# Side-chain requirements for a nanobody against a DUF1488 family protein

A surface that mixes charged and nonpolar side chains poses a chemical problem: a binder must cover the nonpolar groups without stripping water from charges it cannot pair. The site considered here, on a DUF1488 family protein from Lichenibacterium ramalinae, is such a surface, formed from both loops and helices. All structures and binding effects described here are inferred by computation rather than observed.

Target sequence: MPLRHDARRPPCYASRRRHASPEALMPLKPTRLPAEEERFEVRFIMRDGEAEVECFVDEGAIEDLDPEDDDPLVDRFQRHRAVFEAIASWLHDEGDVPRVELHHVAQFRER

Starting nanobody: QVQLVESGGGLVQPGRSLRLSCAASGYTISNSIMAWYRQAPGKQRELVASIWDDGFTRYADSVKGRFTISRDNGKNTVYLQMNSLKPEDTAVYYCNVPLRDYWGQGTQVTVSS

In silico complex, binder last:
């Protein structure tokens, strides 16, 4: 099993790169651009300095945090947006594509 | 040990204001995302407002223009100023650290004629 959150992976060279505390390293920052629902995911934009970074969160991740709801996927995302943005930032800091999936939510919670 | 203690809730008439406070101990909020959530009876807990370490804030559409989240890092405290309160704002309000999943015990806000 990967290390609790972290820094755990893999592409992350675990030997030297430790996961940072979530509050210490959040390289992606939110934008006021609206999130957009797509077929099985929500797309949203964050920024890395002045650069815009395309981020995603899949339906499985959203259902984990916001289960048993028949609202549009984007509205369910918005109820937990800060958490998904933090996970996307964490993935980006680890060198991964900031596409949040169910297993990333589990990994983040175990950090 | 980490504690988040909310205060400032109460019973008020529509149109009035309340200011909620969340005092944190055992955790330094200055480099963190802080959030307020609320839960009305029979409804899901919903995000009300969040504030990022760089000062960026986000609000639920239902409270934009009426509520303001802020922080005082010197007092390790987050605030929610709630103006123009409406009956639909009635809920238990919780302070939260999203990245660590820390929650306070909540403070009741009731807006009623």
């Amino acid at each position: 099993m990967p290390l609790r959150h972290d820094a755990r992976r893999p592409p992350c060279y675990a030997s030297r790169r430790r996961h940072a505390s979530p509050e210490a390293l959040m390289p992606l920052k939110p934008t006021r651009l609206p999130a957009e629902e797509e077929r099985f995911e929500v797309r949203f934009i964050m920024r890395d300095g002045e650069a815009e970074v395309e981020c995603f969160v899949d339906e499985g991740a959203i259902e984990d945090l916001d289960p048993e709801d028949d609202d549009p996927l984007v509205d369910r995302f918005q109820r937990h947006r800060a958490v998904f943005e933090a996970i996307a930032s964490w993935l980006h800091d680890e060198g991964d594509v900031p596409r949040v999936e169910l297993h990333h939510v589990a990994q983040f919670r175990e950090r | 040990q980490v504690q988040l203690v909310e205060s400032g809730g109460g019973l008020v008439q529509p149109g009035r204001s309340l200011r909620l406070s969340c005092a944190a101990s055992g955790y330094t909020i200055s480099n963190s995302i802080m959030a307020w959530y609320r839960q009305a009876p029979g409804k899901q807990r919903e995000l009300v407002a969040s504030i990022w370490d760089d000062g960026f804030t986000r609000y639920a559409d239902s409270v934009k223009g009426r509520f303001t989240i802020s922080r005082d890092n010197g007092k390790n405290t987050v605030y929610l100023q709630m103006n123009s309160l409406k009956p639909e704002d009635t809920a238990v309000y919780y302070c939260n650290v999203p990245l660590r999943d820390y929650w306070g015990q909540g403070t009741q806000v009731t807006v009623s004629s």

Numbering is sequential along each chain and follows no antibody scheme. Each candidate is built from the current lead, initially the starting nanobody, and compared with it.

## 1. S32L and F56W

Substituting S32L in CDR1 and F56W in CDR2 gives a candidate that is inferior by the score. Binder S32 has no stable contact, whereas F56 lies against the target loop P30, T31 and R32. The candidate cannot be placed reliably. The larger indole may fit this loop poorly, but the leucine could also be responsible.

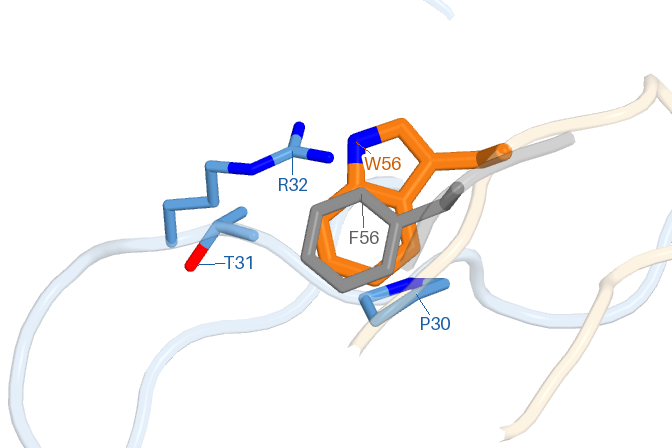
F56W is shown beside target P30, T31 and R32, with the old side chain gray, the new one orange and target residues blue. Throughout, dashed lines are the polar contacts of just the one model drawn; a bond that most other predictions lack is treated as absent in the text.

## 2. D54A and F56M

The CDR2 pair D54A and F56M is predicted to be very harmful. Alanine cannot keep the salt bridge from D54 to target R47, and methionine replaces the flat ring on the target loop with a flexible chain. Either loss could explain why no dependable pose emerges.

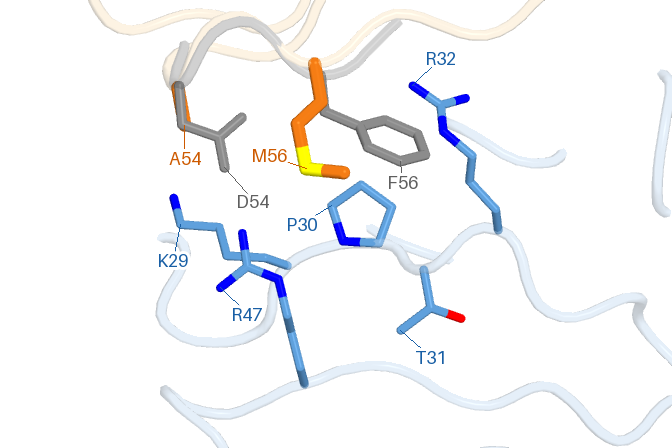
D54A and F56M are overlaid on the earlier pose near target K29, P30, T31, R32 and R47.

## 3. N31D, S32N and I33V

With N31D, S32N and I33V in CDR1, predicted affinity increases. D31 grazes target A24 as well as M26, N32 makes no lasting contact, and V33 only brushes the M26 that isoleucine packs against. Elsewhere, binder W52, D54 and P98 gain packing on target M46, K29 and A82, respectively. A smaller residue 33 may let neighbouring loops settle closer, although no substitution is isolated. All three enter the current lead.

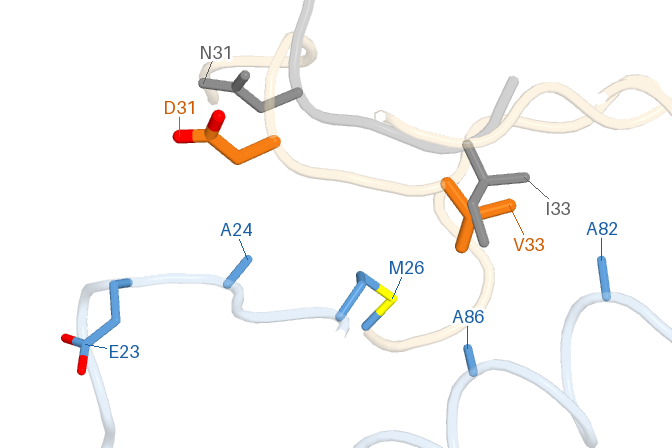
I33V and N31D are shown near target A24, M26 and A86.

## 4. R58D

R58D, in CDR2, sharply decreases predicted affinity. The arginine forms a salt bridge with target E85, hydrogen-bonds to the backbone of target T31 and lies against target R81 despite their shared charge. Aspartate yields no reliable pose, plausibly because it removes these interactions and brings a negative charge toward E85.

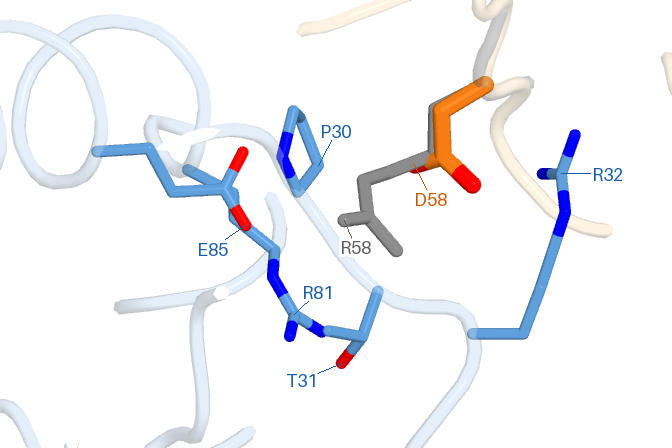
R58D is overlaid on the earlier pose near target T31, R81 and E85.

## 5. D53Q and D101N

Neutralizing two aspartates, through D53Q in CDR2 and D101N in CDR3, is predicted to be harmful. Residue 53 trades its salt bridge with target K29 for packing on M26, and binder D54 also leaves K29. Residue 101 loses a hydrogen bond to the backbone of target E110 and now only skims R109. Both losses may contribute.

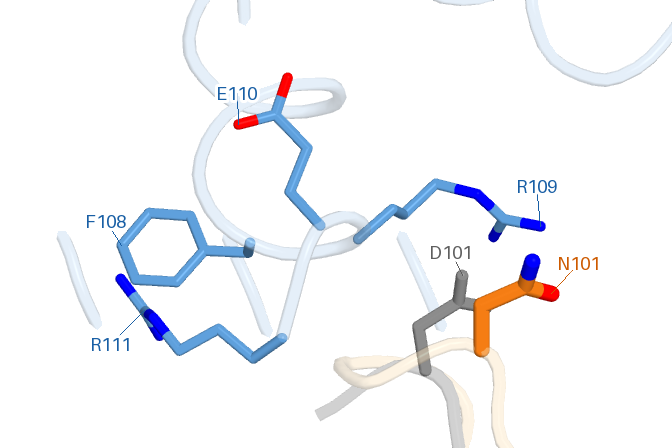
D101N is shown beside target R109 and E110.

## 6. D54E

The conservative substitution D54E is far inferior by the score. Glutamate keeps the aspartate's packing on target K29 and adds a salt bridge with target R47, while binder L99 loses contact with target I87. These contacts do not readily explain so large a penalty.

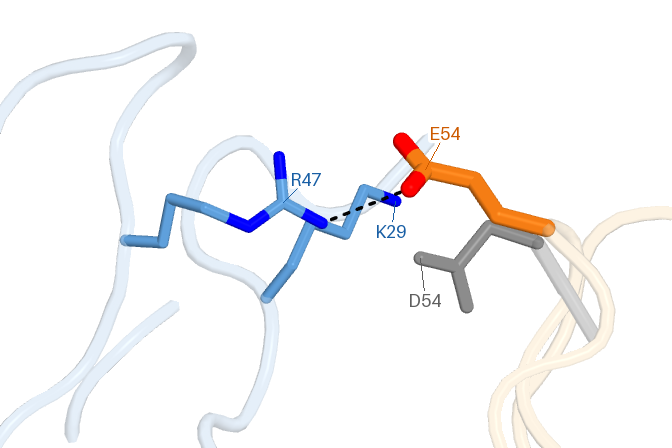
D54E is shown with target K29 and R47.

## 7. D54Q

D54Q also causes a large decrease in predicted affinity. Aspartate rests against target K29, but the glutamine variant has no trustworthy placement. Since glutamate retains the charge and still fares badly, the added length may be the shared problem, perhaps disturbing the CDR2 turn.

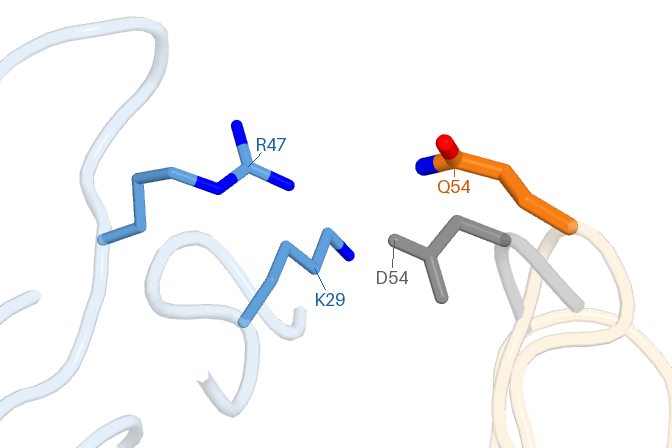
D54Q is overlaid on the earlier pose near target K29 and R47.

## 8. R58S

R58S is predicted to be harmful. Serine makes no persistent contact, giving up the arginine's interactions with target T31, R81 and E85. The penalty is milder than for aspartate, which suggests that losing those interactions is costly and that reversing the charge adds a further cost.

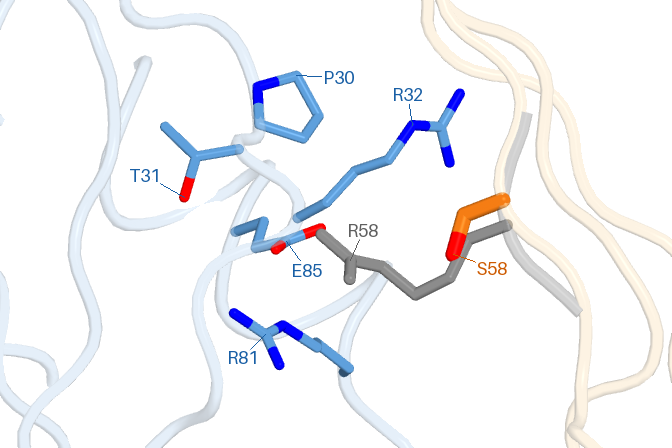
R58S is shown near target T31, R81 and E85.

## 9. D31V, D53S and L99V

Combining D31V, D53S and L99V, one in each CDR, makes the candidate much inferior by the score. In the current lead, D31 lightly touches target A24 and M26, D53 pairs with K29, and L99 covers the nonpolar A86, I87 and F108. Losing an ion pair while shortening a hydrophobic anchor could account for the unresolved pose, but the effects cannot be separated.

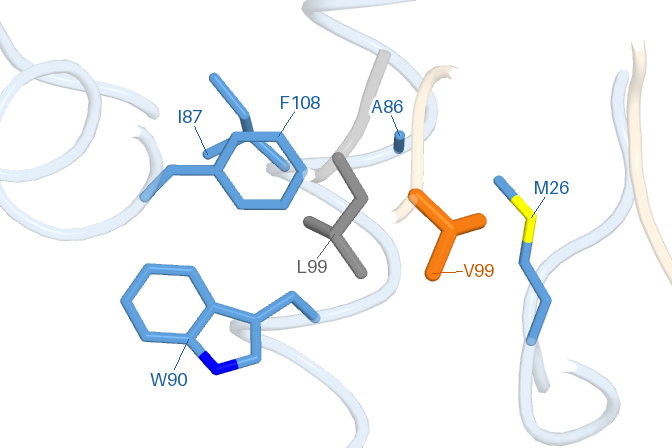
L99V is shown among target A86, I87 and F108.

## 10. N32I and P98L

N32I in CDR1 and P98L in CDR3 are together predicted to be helpful. Residue 32 still has no regular partner, and L98 covers target A82 and V83 as proline does. The binder shifts: L99 gains target V83 and R109 but loses A86, and D54 stops packing on target K29. Leucine may suit this nonpolar helical face better, although the gain belongs to the pair. Both are carried forward.

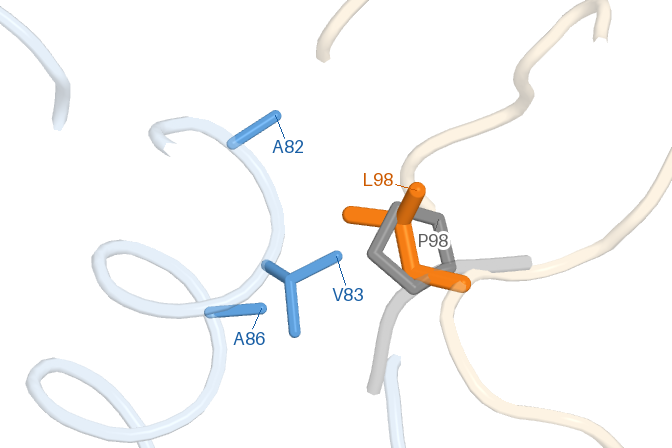
P98L is shown against target A82, V83 and A86.

## 11. W52V

W52V, in CDR2, is predicted to be harmless, leaving the score about unchanged. In a shifted pose, valine keeps contact with target M26 and P30 but loses the tryptophan's contacts with M46 and E85. Much of the indole therefore seems dispensable. The current lead retains W52.

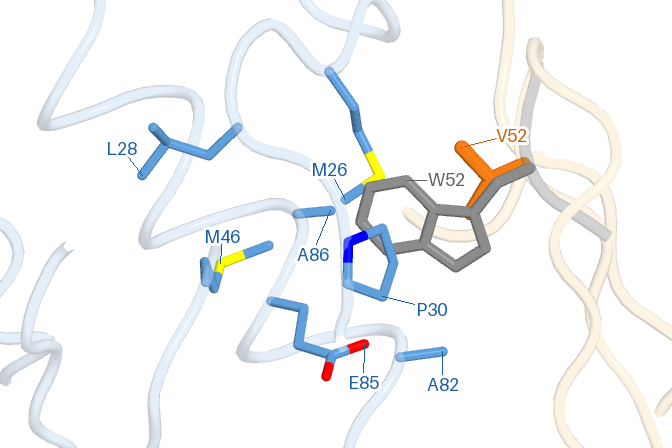
W52V is shown with target M26, P30, M46 and E85.

## 12. S50T, D54E and F56W

Predicted affinity decreases greatly when CDR2 receives S50T, D54E and F56W. Beforehand, S50 and D54 just reach target A82 and K29, respectively, and F56 covers the target loop from P30 to R32. The candidate has no credible pose. D54E is strongly unfavourable on its own in an earlier lead, so little can be concluded about the other two.

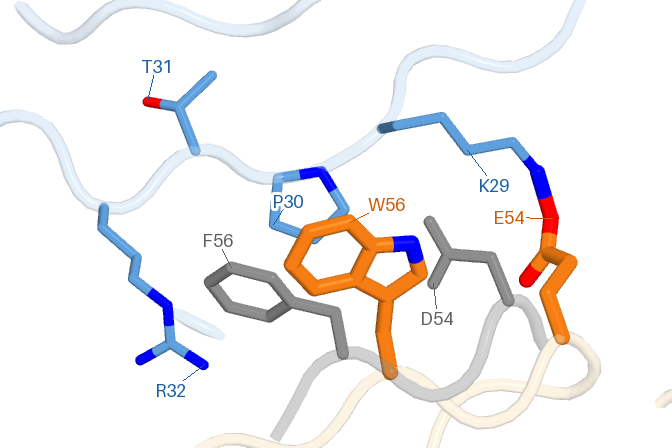
F56W and D54E are shown near target K29, P30, T31 and R32.

## 13. R58S and L98P

Pairing R58S with the reversion L98P is predicted to be severely harmful. The candidate gives up the arginine that engages target T31 and E85, along with the leucine on target A82 and V83, and its placement becomes uncertain. The penalty exceeds that of R58S alone, which is consistent with a contribution from L98, although the backgrounds differ.

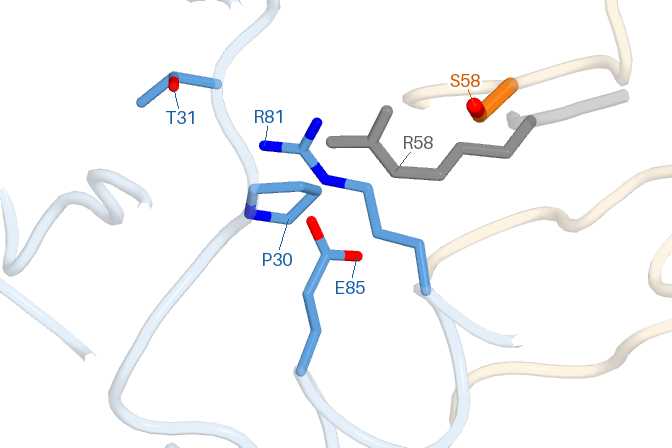
R58S is shown with target P30, T31, R81 and E85.

## 14. I32Q

The CDR1 substitution I32Q is superior by the score and joins the current lead. Neither side chain holds a contact with the target, yet the pose moves. Binder W52 gains target K29, and L99 returns to target A86 while leaving V83 and R109. The benefit appears indirect, perhaps through the conformation of CDR1.

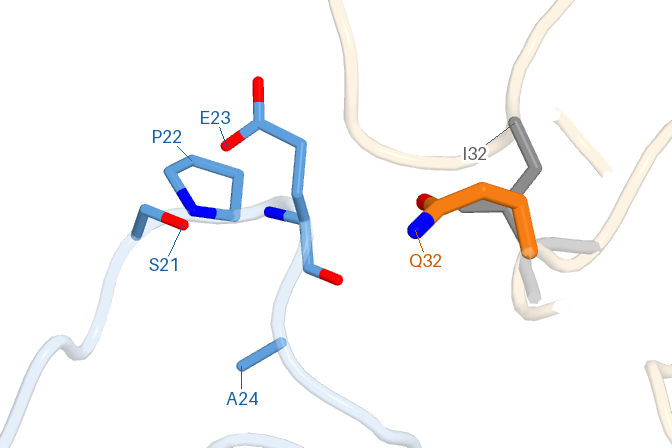
I32Q is shown near target S21, P22, E23 and A24.

## 15. S50A and L99I

S50A in CDR2 with L99I in CDR3 produces a steep decrease in predicted affinity. Alanine grazes target A82 as serine does. I99 keeps target F108 but exchanges A86 and I87 for M26. As the binder shifts, it gains some packing, but W52 loses target K29 and M46, and framework L47 loses target H80. Branching next to the backbone may suit position 99 poorly, as the valine-containing candidate also suggests, but neither is tested alone.

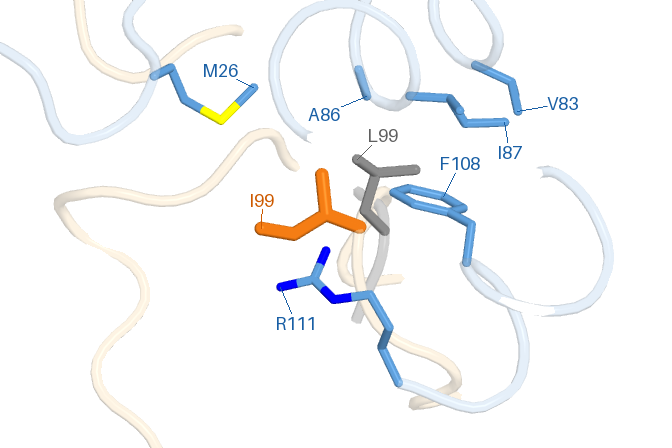
L99I is shown among target M26, A86, I87 and F108.

## 16. W52Y

Predicted affinity increases with W52Y, which is carried forward. Tyrosine keeps target M26, P30 and E85, exchanges K29, M46 and A86 for A82, and adds a hydrogen bond to E85. In the adjusted pose, binder L99 gains a backbone hydrogen bond to target R111 but leaves I87, and D54 lacks a salt bridge to target R47 that it makes in the preceding lead. Because valine and tryptophan perform alike, the new polar bonding is a likelier explanation than side-chain size.

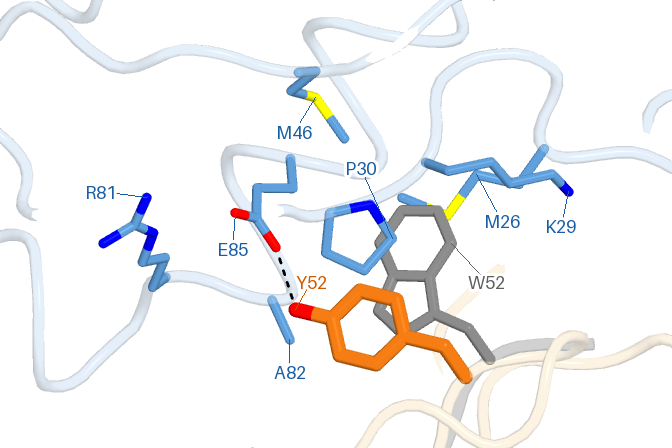
W52Y is shown with target M26, P30, A82 and E85.

## 17. R100K

R100K, in CDR3, is inferior by the score despite preserving charge. Arginine only brushes target R111, and lysine has no sustained contact. So small a contact change leaves the result largely unexplained.

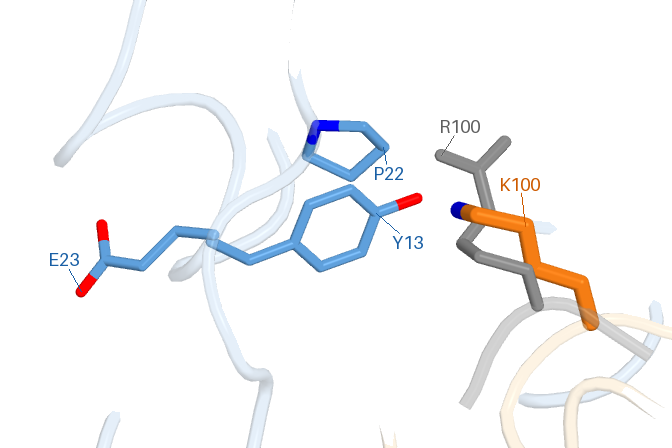
R100K is shown near target Y13, P22 and E23.

## 18. D31N, V33I and L98I

The CDR1 reversions D31N and V33I, combined with L98I in CDR3, are predicted to be harmful. N31 skims target A24 and L25 in addition to E23, I33 packs more fully on target M26, and I98 retains A82 and V83. Binder R58, however, approaches the like-charged target R32. That repulsion may offset the added contact, but cannot be traced to one substitution.

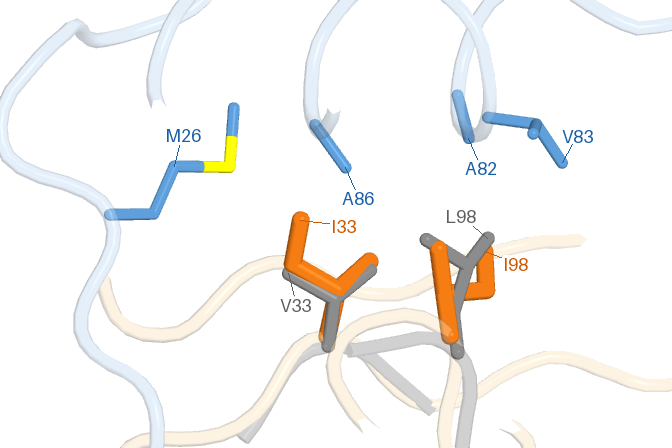
L98I and V33I are shown near target M26, A82, V83 and A86.

## What the predictions favor

The best design is candidate 16, which carries N31D, S32Q, I33V, W52Y and P98L relative to the start. It is far superior to the starting nanobody by the score, and its interface is modelled with confidence.

Best sequence: QVQLVESGGGLVQPGRSLRLSCAASGYTISDQVMAWYRQAPGKQRELVASIYDDGFTRYADSVKGRFTISRDNGKNTVYLQMNSLKPEDTAVYYCNVLLRDYWGQGTQVTVSS

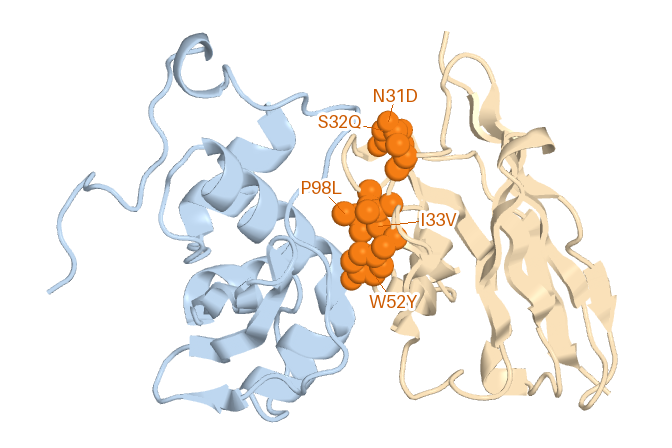
The complex is shown with the target pale blue, the binder pale orange and side chains that differ from the start as orange spheres.

The predictions favor a CDR2 that combines packing with specific polar partners. Binder Y52 covers target M26 and P30 and hydrogen-bonds to E85, while binder R58 engages both E85 and the backbone of target T31. Binder D53 pairs with target K29, F56 lies on the target loop from P30 to R32, and T57 forms a backbone hydrogen bond with that R32.

Nonpolar surfaces appear to suit leucine. Binder L98 covers target A82 and V83, L99 covers L25, M26 and A86 while its backbone bonds to R111, and framework L47 rests on target H80. Support for keeping binder D53, F56, L98 and L99 comes only from contacts and combined substitutions.

Binder positions with little direct contact also matter: the predictions favor glutamine over isoleucine at 32, arginine over lysine at 100, and aspartate at 54. They argue most clearly against lengthening residue 54 and against replacing R58 with a short or acidic side chain.